# Minibinder design against a RelE/ParE family toxin

The target was a type II toxin-antitoxin system RelE/ParE family toxin from Alphaproteobacteria.

Target sequence: MAFIDFIARNPMSGDEIPGTGGLRKLRWGVDGKGKRGGARVIYYYYDSAAPIYLLTVYGKSEKADMTPDERKAMSALVTVLKQHIRKKRSKP

Starting binder: SRKVYPINIHIDESPDGKPRLIMKAPNGKNYHIFRSPAVKKSKITEKVIEEIKEELRKFLKSKGFSDEDIEEFAELAEELIKEYLKQ

Co-folded model of the target and the binder:
Amino acid sequence: MAFIDFIARNPMSGDEIPGTGGLRKLRWGVDGKGKRGGARVIYYYYDSAAPIYLLTVYGKSEKADMTPDERKAMSALVTVLKQHIRKKRSKP
Amino acid sequence: SRKVYPINIHIDESPDGKPRLIMKAPNGKNYHIFRSPAVKKSKITEKVIEEIKEELRKFLKSKGFSDEDIEEFAELAEELIKEYLKQ
């Protein structure tokens, strides 16, 4: 799970996914411990004070990108995550 | 170090039209399905939401999640349910 430590230290390293409200996609190492052509890590990074939300991990061989339905579900989750972070900061 | 939460929680409807809360593992191939009590959307009250959260807490504790993570996920589940109810 070395990518978790990497993302924690380098939260902006993943490419922003357009139209998702802030999801990022990170390609993670093919030359590691027996991964099949690498992994794709989808995570949400709001800012330096919030936790990082790791949403899904899939292999390169699972074909490319999220479906339109998956993108809608992830965007809905991002809406809730953003509100969650803001709500926790505004409570006395 | 920064906290990383492995979370994919969403609501869908079972084939009989009742909502269910689903929590998926982030590896993409394993499903951790947790279902809310089978009630119609119009009957989801604050009390039902608290019951759903308690069932989620029990499930997550049985899987070895920390109390801190469990409460984070319970709060997110409540927020997801409330967003679902607005539709």

All structures and binding outcomes here were predicted computationally rather than measured.

## 1. Asn8Val

Per the model, binding after Asn8Val moved downward relative to the starting template. In the binder's first strand, valine kept asparagine's contact with target Leu55 and also reached Thr56, but binder Leu80 lost target Val80. That distant loss may have offset any local gain.

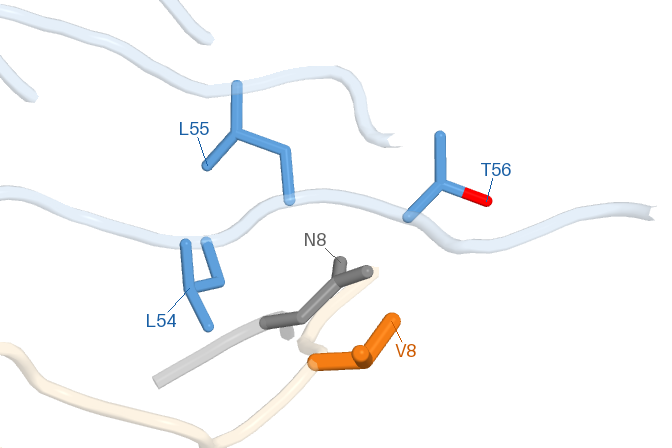
Asn8Val (old side chain gray, new orange) beside target Leu54, Leu55 and Thr56 (blue), with the old binder overlaid on the new pose. The close-ups each come from a single predicted structure, whose polar contacts are dashed; a bond that most other predictions lack is treated as absent in the text.

## 2. Tyr5Phe and Tyr31Trp

Together, Tyr5Phe and Tyr31Trp pushed predicted binding upward, and this mutant became the template. Phe5 retained the first strand's backbone hydrogen bonds to target Ile52 and Leu54 and its contact with Tyr53, but left Pro51. Neither residue at binder position 31, in the third strand, touched the target steadily, and binder Arg2 lost its hydrogen bonds. The contacts did not explain the gain.

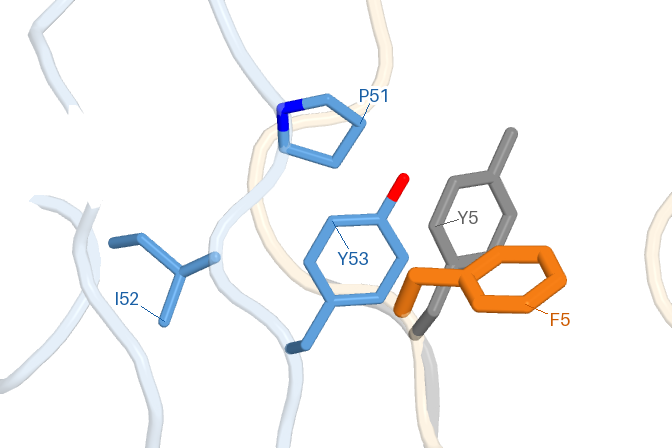
Tyr5Phe with target Pro51, Ile52 and Tyr53.

## 3. Leu76Gln

Introducing Leu76Gln gave much looser predicted binding. Leucine, in the binder's second helix, had rested against target Leu81 and His84. The model could not place the mutant reliably, so its contacts were unknown, but a polar amide probably suited this hydrophobic spot poorly.

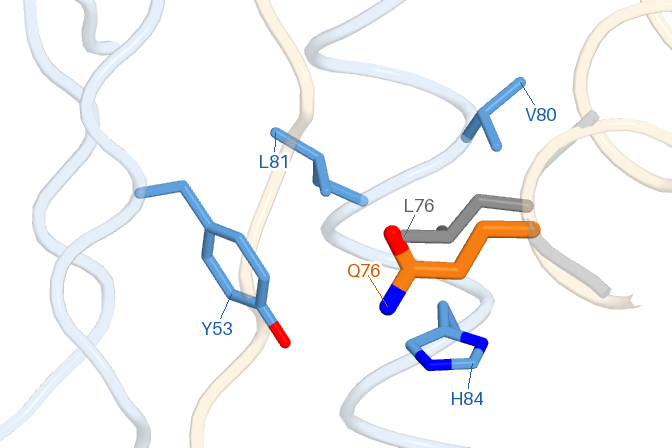
Leu76Gln overlaid on the template's pose, near target Tyr53, Val80, Leu81 and His84.

## 4. Lys29Asp and Glu79Tyr

Modelled binding after Lys29Asp and Glu79Tyr fell far below the template's. Binder loop position 29 had no lasting target contact either way. In the second helix, Glu79 had hydrogen-bonded to target His84 and formed a salt bridge with Lys87, whereas tyrosine merely lay against Val80 and Lys87. Losing the carboxylate was a plausible cause, though the substitutions were not separated.

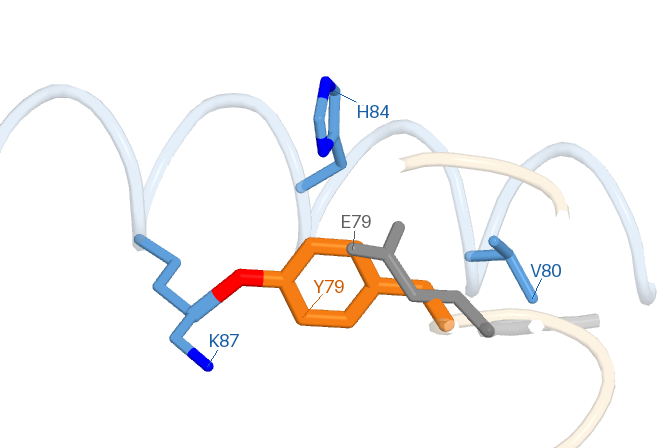
Glu79Tyr with target Val80, His84 and Lys87.

## 5. Ile9Gln and Glu75His

Ile9Gln with Glu75His drove predicted binding sharply downward. Ile9, in the first strand, had made hydrophobic contact with target Leu77, which polar glutamine only grazed. Helix position 75 brushed target His84 both before and after, but binder Glu79 lost its hydrogen bond to that histidine. Either substitution could have been responsible.

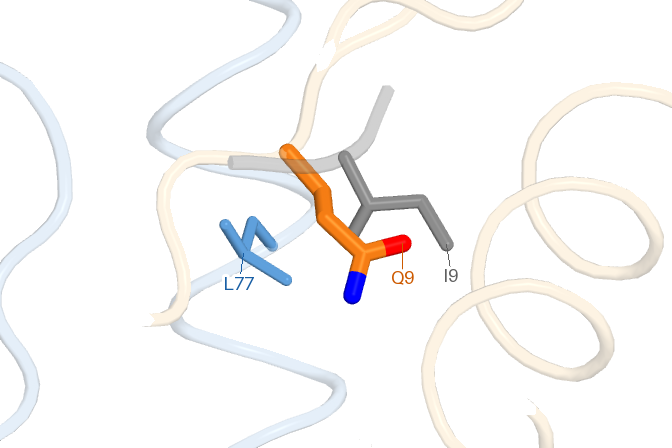
Ile9Gln beside target Leu77.

## 6. Pro26Tyr

With Pro26Tyr came tighter predicted binding, and the mutant became the template. Proline, in the binder's second strand, had made no consistent target contact. Tyrosine reached target Met1 and Ile4, probably helping by covering their hydrophobic side chains. Binder Arg2 also regained hydrogen bonds to the backbone of target Asp47, Ser48 and Ala50, although binder Ile7 and Ile9 lost contacts.

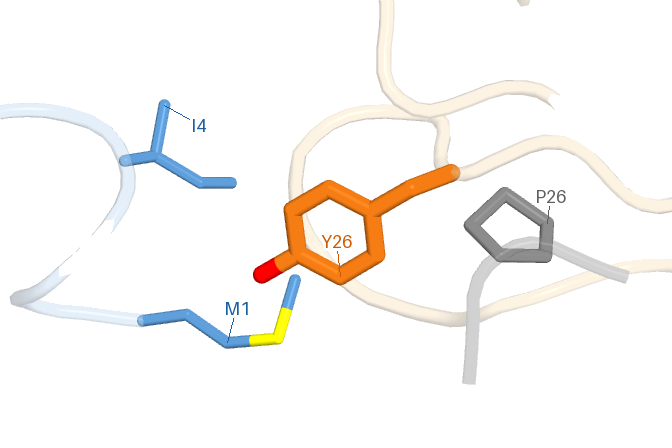
Pro26Tyr with target Met1 and Ile4.

## 7. Pro6Tyr and Tyr26Phe

According to the model, Pro6Tyr and Tyr26Phe lowered binding relative to the template. Tyr6 settled against target Ile4 and Leu54, which proline had only skimmed. However, Phe26 did not hold target Met1 or Ile4, and binder Trp31 lost the contact it had acquired with Met1. The new first-strand ring may have displaced these neighbors, or the missing hydroxyl at position 26 may have mattered.

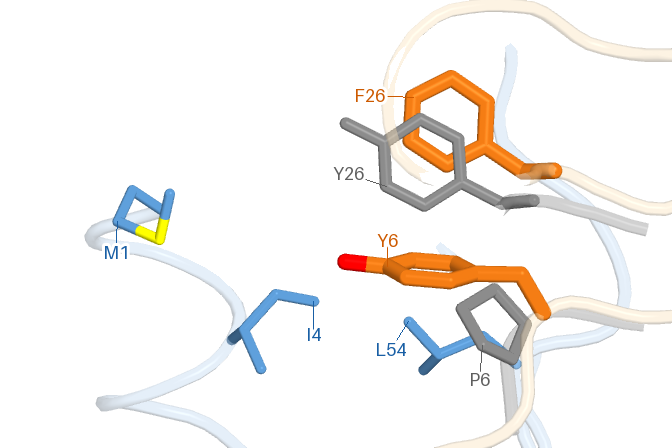
Pro6Tyr and Tyr26Phe with target Met1, Ile4 and Leu54.

## 8. Phe5Arg and Pro6Asp

Phe5Arg and Pro6Asp pushed expected binding far downward. Arg5 preserved the strand pairing and the template's contacts with target Pro51 and Tyr53, while Asp6 lay against target Leu54. Binder Tyr26 lost target Met1 and Ile4, and binder Val4 lost Ala8. Placing charges on this largely nonpolar surface was probably costly even with the backbone bonds intact.

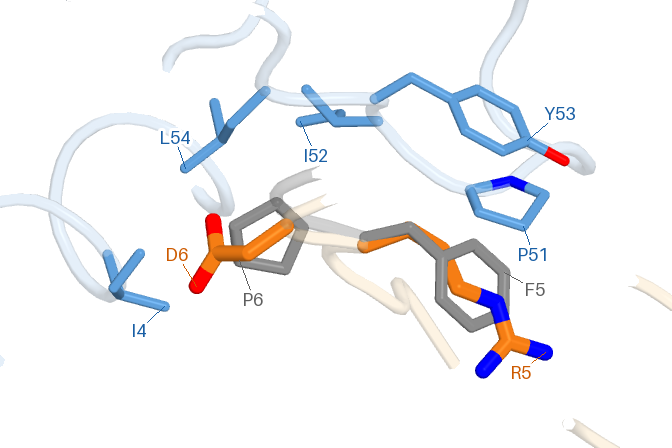
Phe5Arg and Pro6Asp with target Ile4 and Pro51 through Leu54.

## 9. Glu72Val and Glu79Lys

Introducing Glu72Val and Glu79Lys loosened predicted binding. Glu72, in the second helix, had hydrogen-bonded to target Tyr53 and His84 and paired with Lys88; valine merely touched His84. Lys79 gave up target His84 and Lys87 for Ala76, Leu77 and Val80, and the pose shifted. The new contacts apparently could not replace the acids facing the target's lysines.

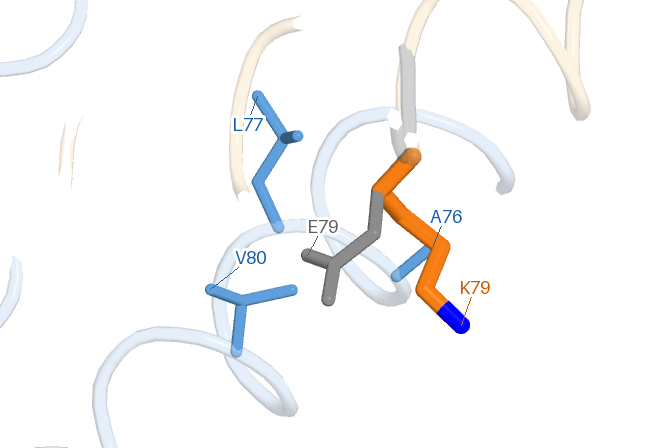
Glu79Lys with target Ala76, Leu77 and Val80, with the old binder overlaid on the new pose.

## 10. Glu79Pro

Per the model, binding after Glu79Pro dropped steeply from the template's level. Proline touched only target Val80, forfeiting the hydrogen bond to His84 and the salt bridge with Lys87. As with tyrosine and lysine, the missing acid probably hurt, and proline may also have strained the helix because it lacks a backbone NH.

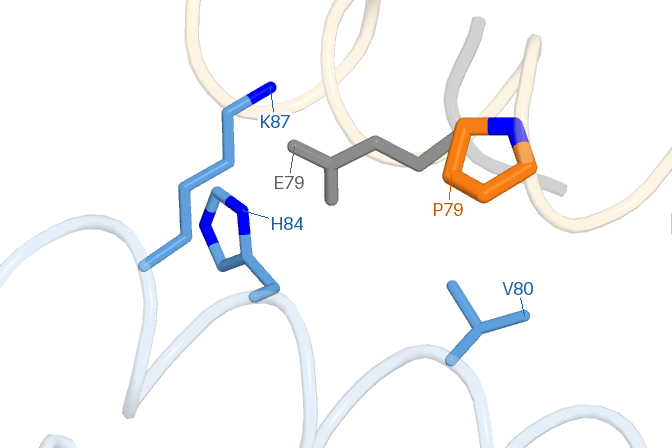
Glu79Pro with target Val80, His84 and Lys87.

## 11. Glu83Lys

Glu83Lys left predicted binding essentially unmoved, so the template stayed. Near the end of the second helix, lysine kept glutamate's contact with target Val80 and added Ala76 and Thr79. Neither side chain formed a salt bridge with the target, which may explain why reversing the charge mattered little.

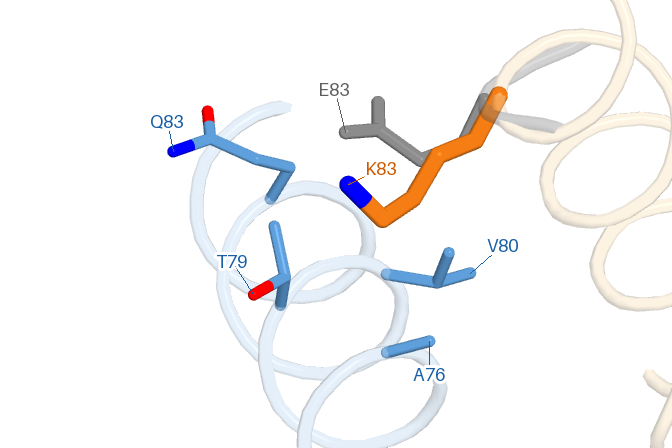
Glu83Lys with target Ala76, Thr79, Val80 and Gln83.

## 12. Arg2Val and Trp31Lys

Arg2Val plus Trp31Lys gave looser modelled binding. From the binder's N-terminal loop, arginine had hydrogen-bonded to the backbone of target Asp47, Ser48 and Ala50. Valine, with no side-chain donor, retained only a contact with target Ile52. Lys31 lost tryptophan's hold on target Met1, and binder Tyr26 came away from Met1 and Ile4. Losses at either site could have contributed.

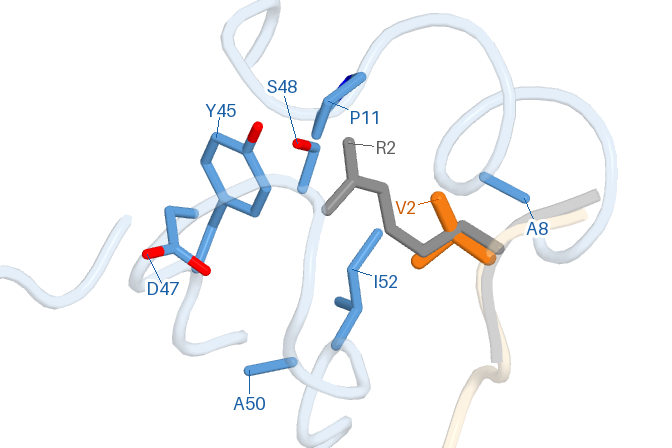
Arg2Val with target residues including Asp47, Ser48, Ala50 and Ile52.

## 13. Phe5Tyr and Leu80Met

Computed binding after Phe5Tyr and Leu80Met rose above the template's, and the mutant replaced it. The restored Tyr5 made the same contacts as phenylalanine. In the second helix, flexible methionine kept leucine's contact with target Val80 and extended to Leu77, which binder Ile9 also regained. Fuller hydrophobic packing was a plausible explanation, although Met80 was not tested alone.

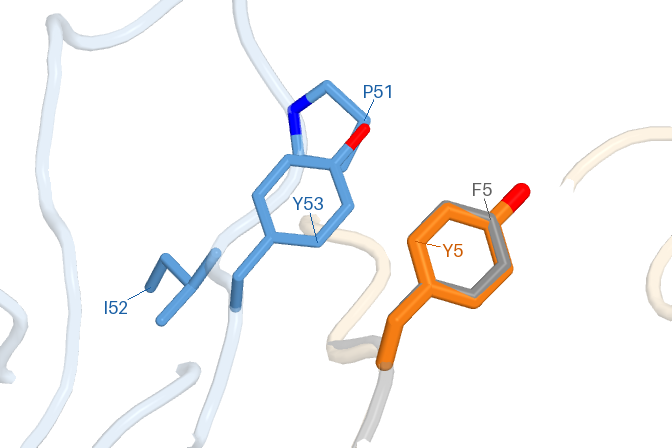
Phe5Tyr with target Pro51, Ile52 and Tyr53.

## 14. Val4Tyr and Glu83Gln

Val4Tyr and Glu83Gln pushed predicted binding downward. In the first strand, valine had nestled among target Ile4, Ala8, Ile52 and Leu54. Tyrosine lost Ala8, while binder Tyr26 lost target Ile4 and binder Trp31 lost Met1. Gln83 touched target Val80 just as glutamate had, so crowding by the larger ring was the likelier cause.

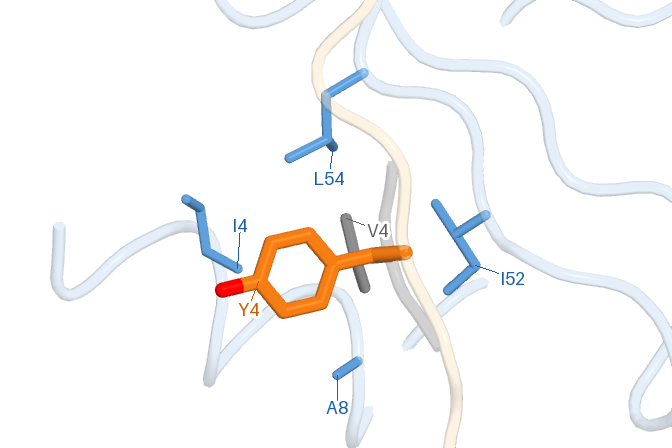
Val4Tyr with target Ile4, Ala8, Ile52 and Leu54.

## 15. Leu76Glu

Introducing Leu76Glu led to looser predicted binding. Glutamate kept leucine's contacts with target Leu81 and His84 and hydrogen-bonded to Tyr53, but binder Glu72 lost its own bond to that tyrosine. The mutant seemingly just exchanged hydrogen-bond partners while putting a charge in a spot that, as glutamine had suggested, preferred a nonpolar side chain.

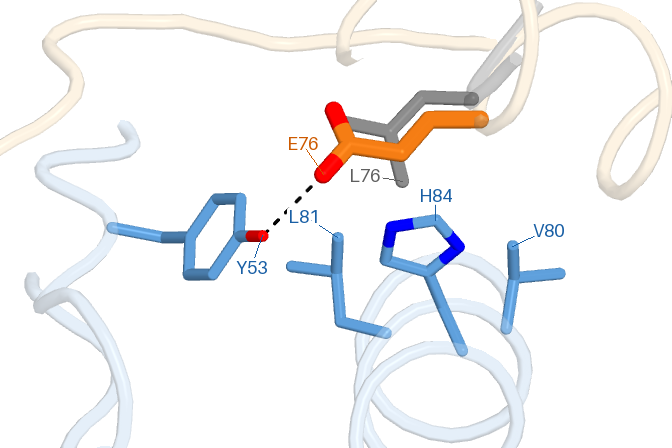
Leu76Glu with target Tyr53, Val80, Leu81 and His84.

## 16. Ile9Met and Glu83Leu

Per the model, binding after Ile9Met and Glu83Leu stayed about level, and the template was kept. Methionine preserved isoleucine's hydrophobic contact with target Leu77. Leu83, like lysine earlier, touched target Ala76 and Thr79 as well as Val80, again without evident benefit.

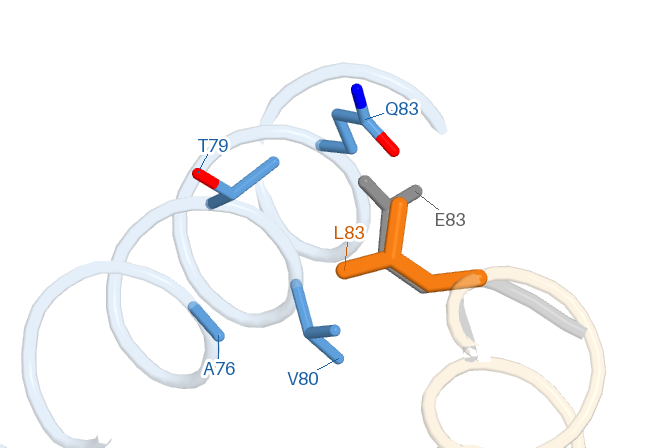
Glu83Leu with target Ala76, Thr79, Val80 and Gln83.

## What the predictions favored

The best design was mutant 13, which carried Pro26Tyr, Tyr31Trp and Leu80Met, with position 5 back to tyrosine. Its interface was confidently modelled, and its predicted binding was far better than the starting binder's.

Final binder: SRKVYPINIHIDESPDGKPRLIMKAYNGKNWHIFRSPAVKKSKITEKVIEEIKEELRKFLKSKGFSDEDIEEFAELAEEMIKEYLKQ

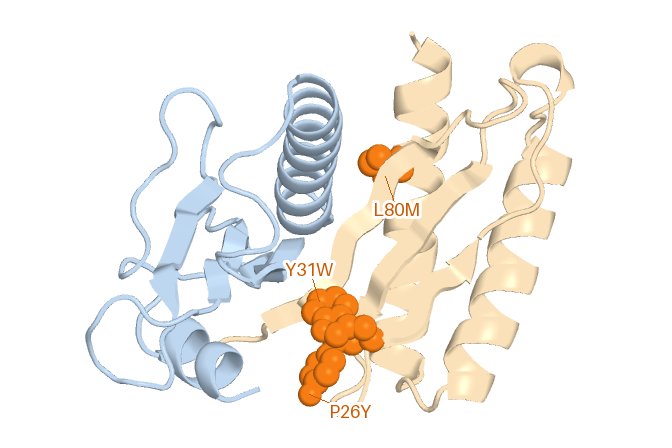
The final complex, with the target pale blue, the binder pale orange and side chains differing from the start as orange spheres.

The predictions favored a binder strand paired with the backbone of target Ile52 and Leu54, carrying compact Val4 and an aromatic residue at position 5. Alongside it, binder Tyr26 and Trp31 covered the target's nonpolar Met1 region, and Arg2 hydrogen-bonded to the loop around target Ser48.

Against the target's helix, the model preferred hydrophobic side chains at binder positions 9, 76 and 80, facing Leu77, Val80 and Leu81. It also favored glutamates at binder positions 72 and 79, near target His84, Lys87 and Lys88. Binder position 83 tolerated acidic, basic and nonpolar residues.

The clearest things to avoid were polar residues at binder position 76 and proline at 79. Paired substitutions also argued, less directly, against charges at 5 and 6, a bulky ring at 4, and losing Arg2 or the interface glutamates. Extra contacts often failed to improve predicted binding when established ones were lost.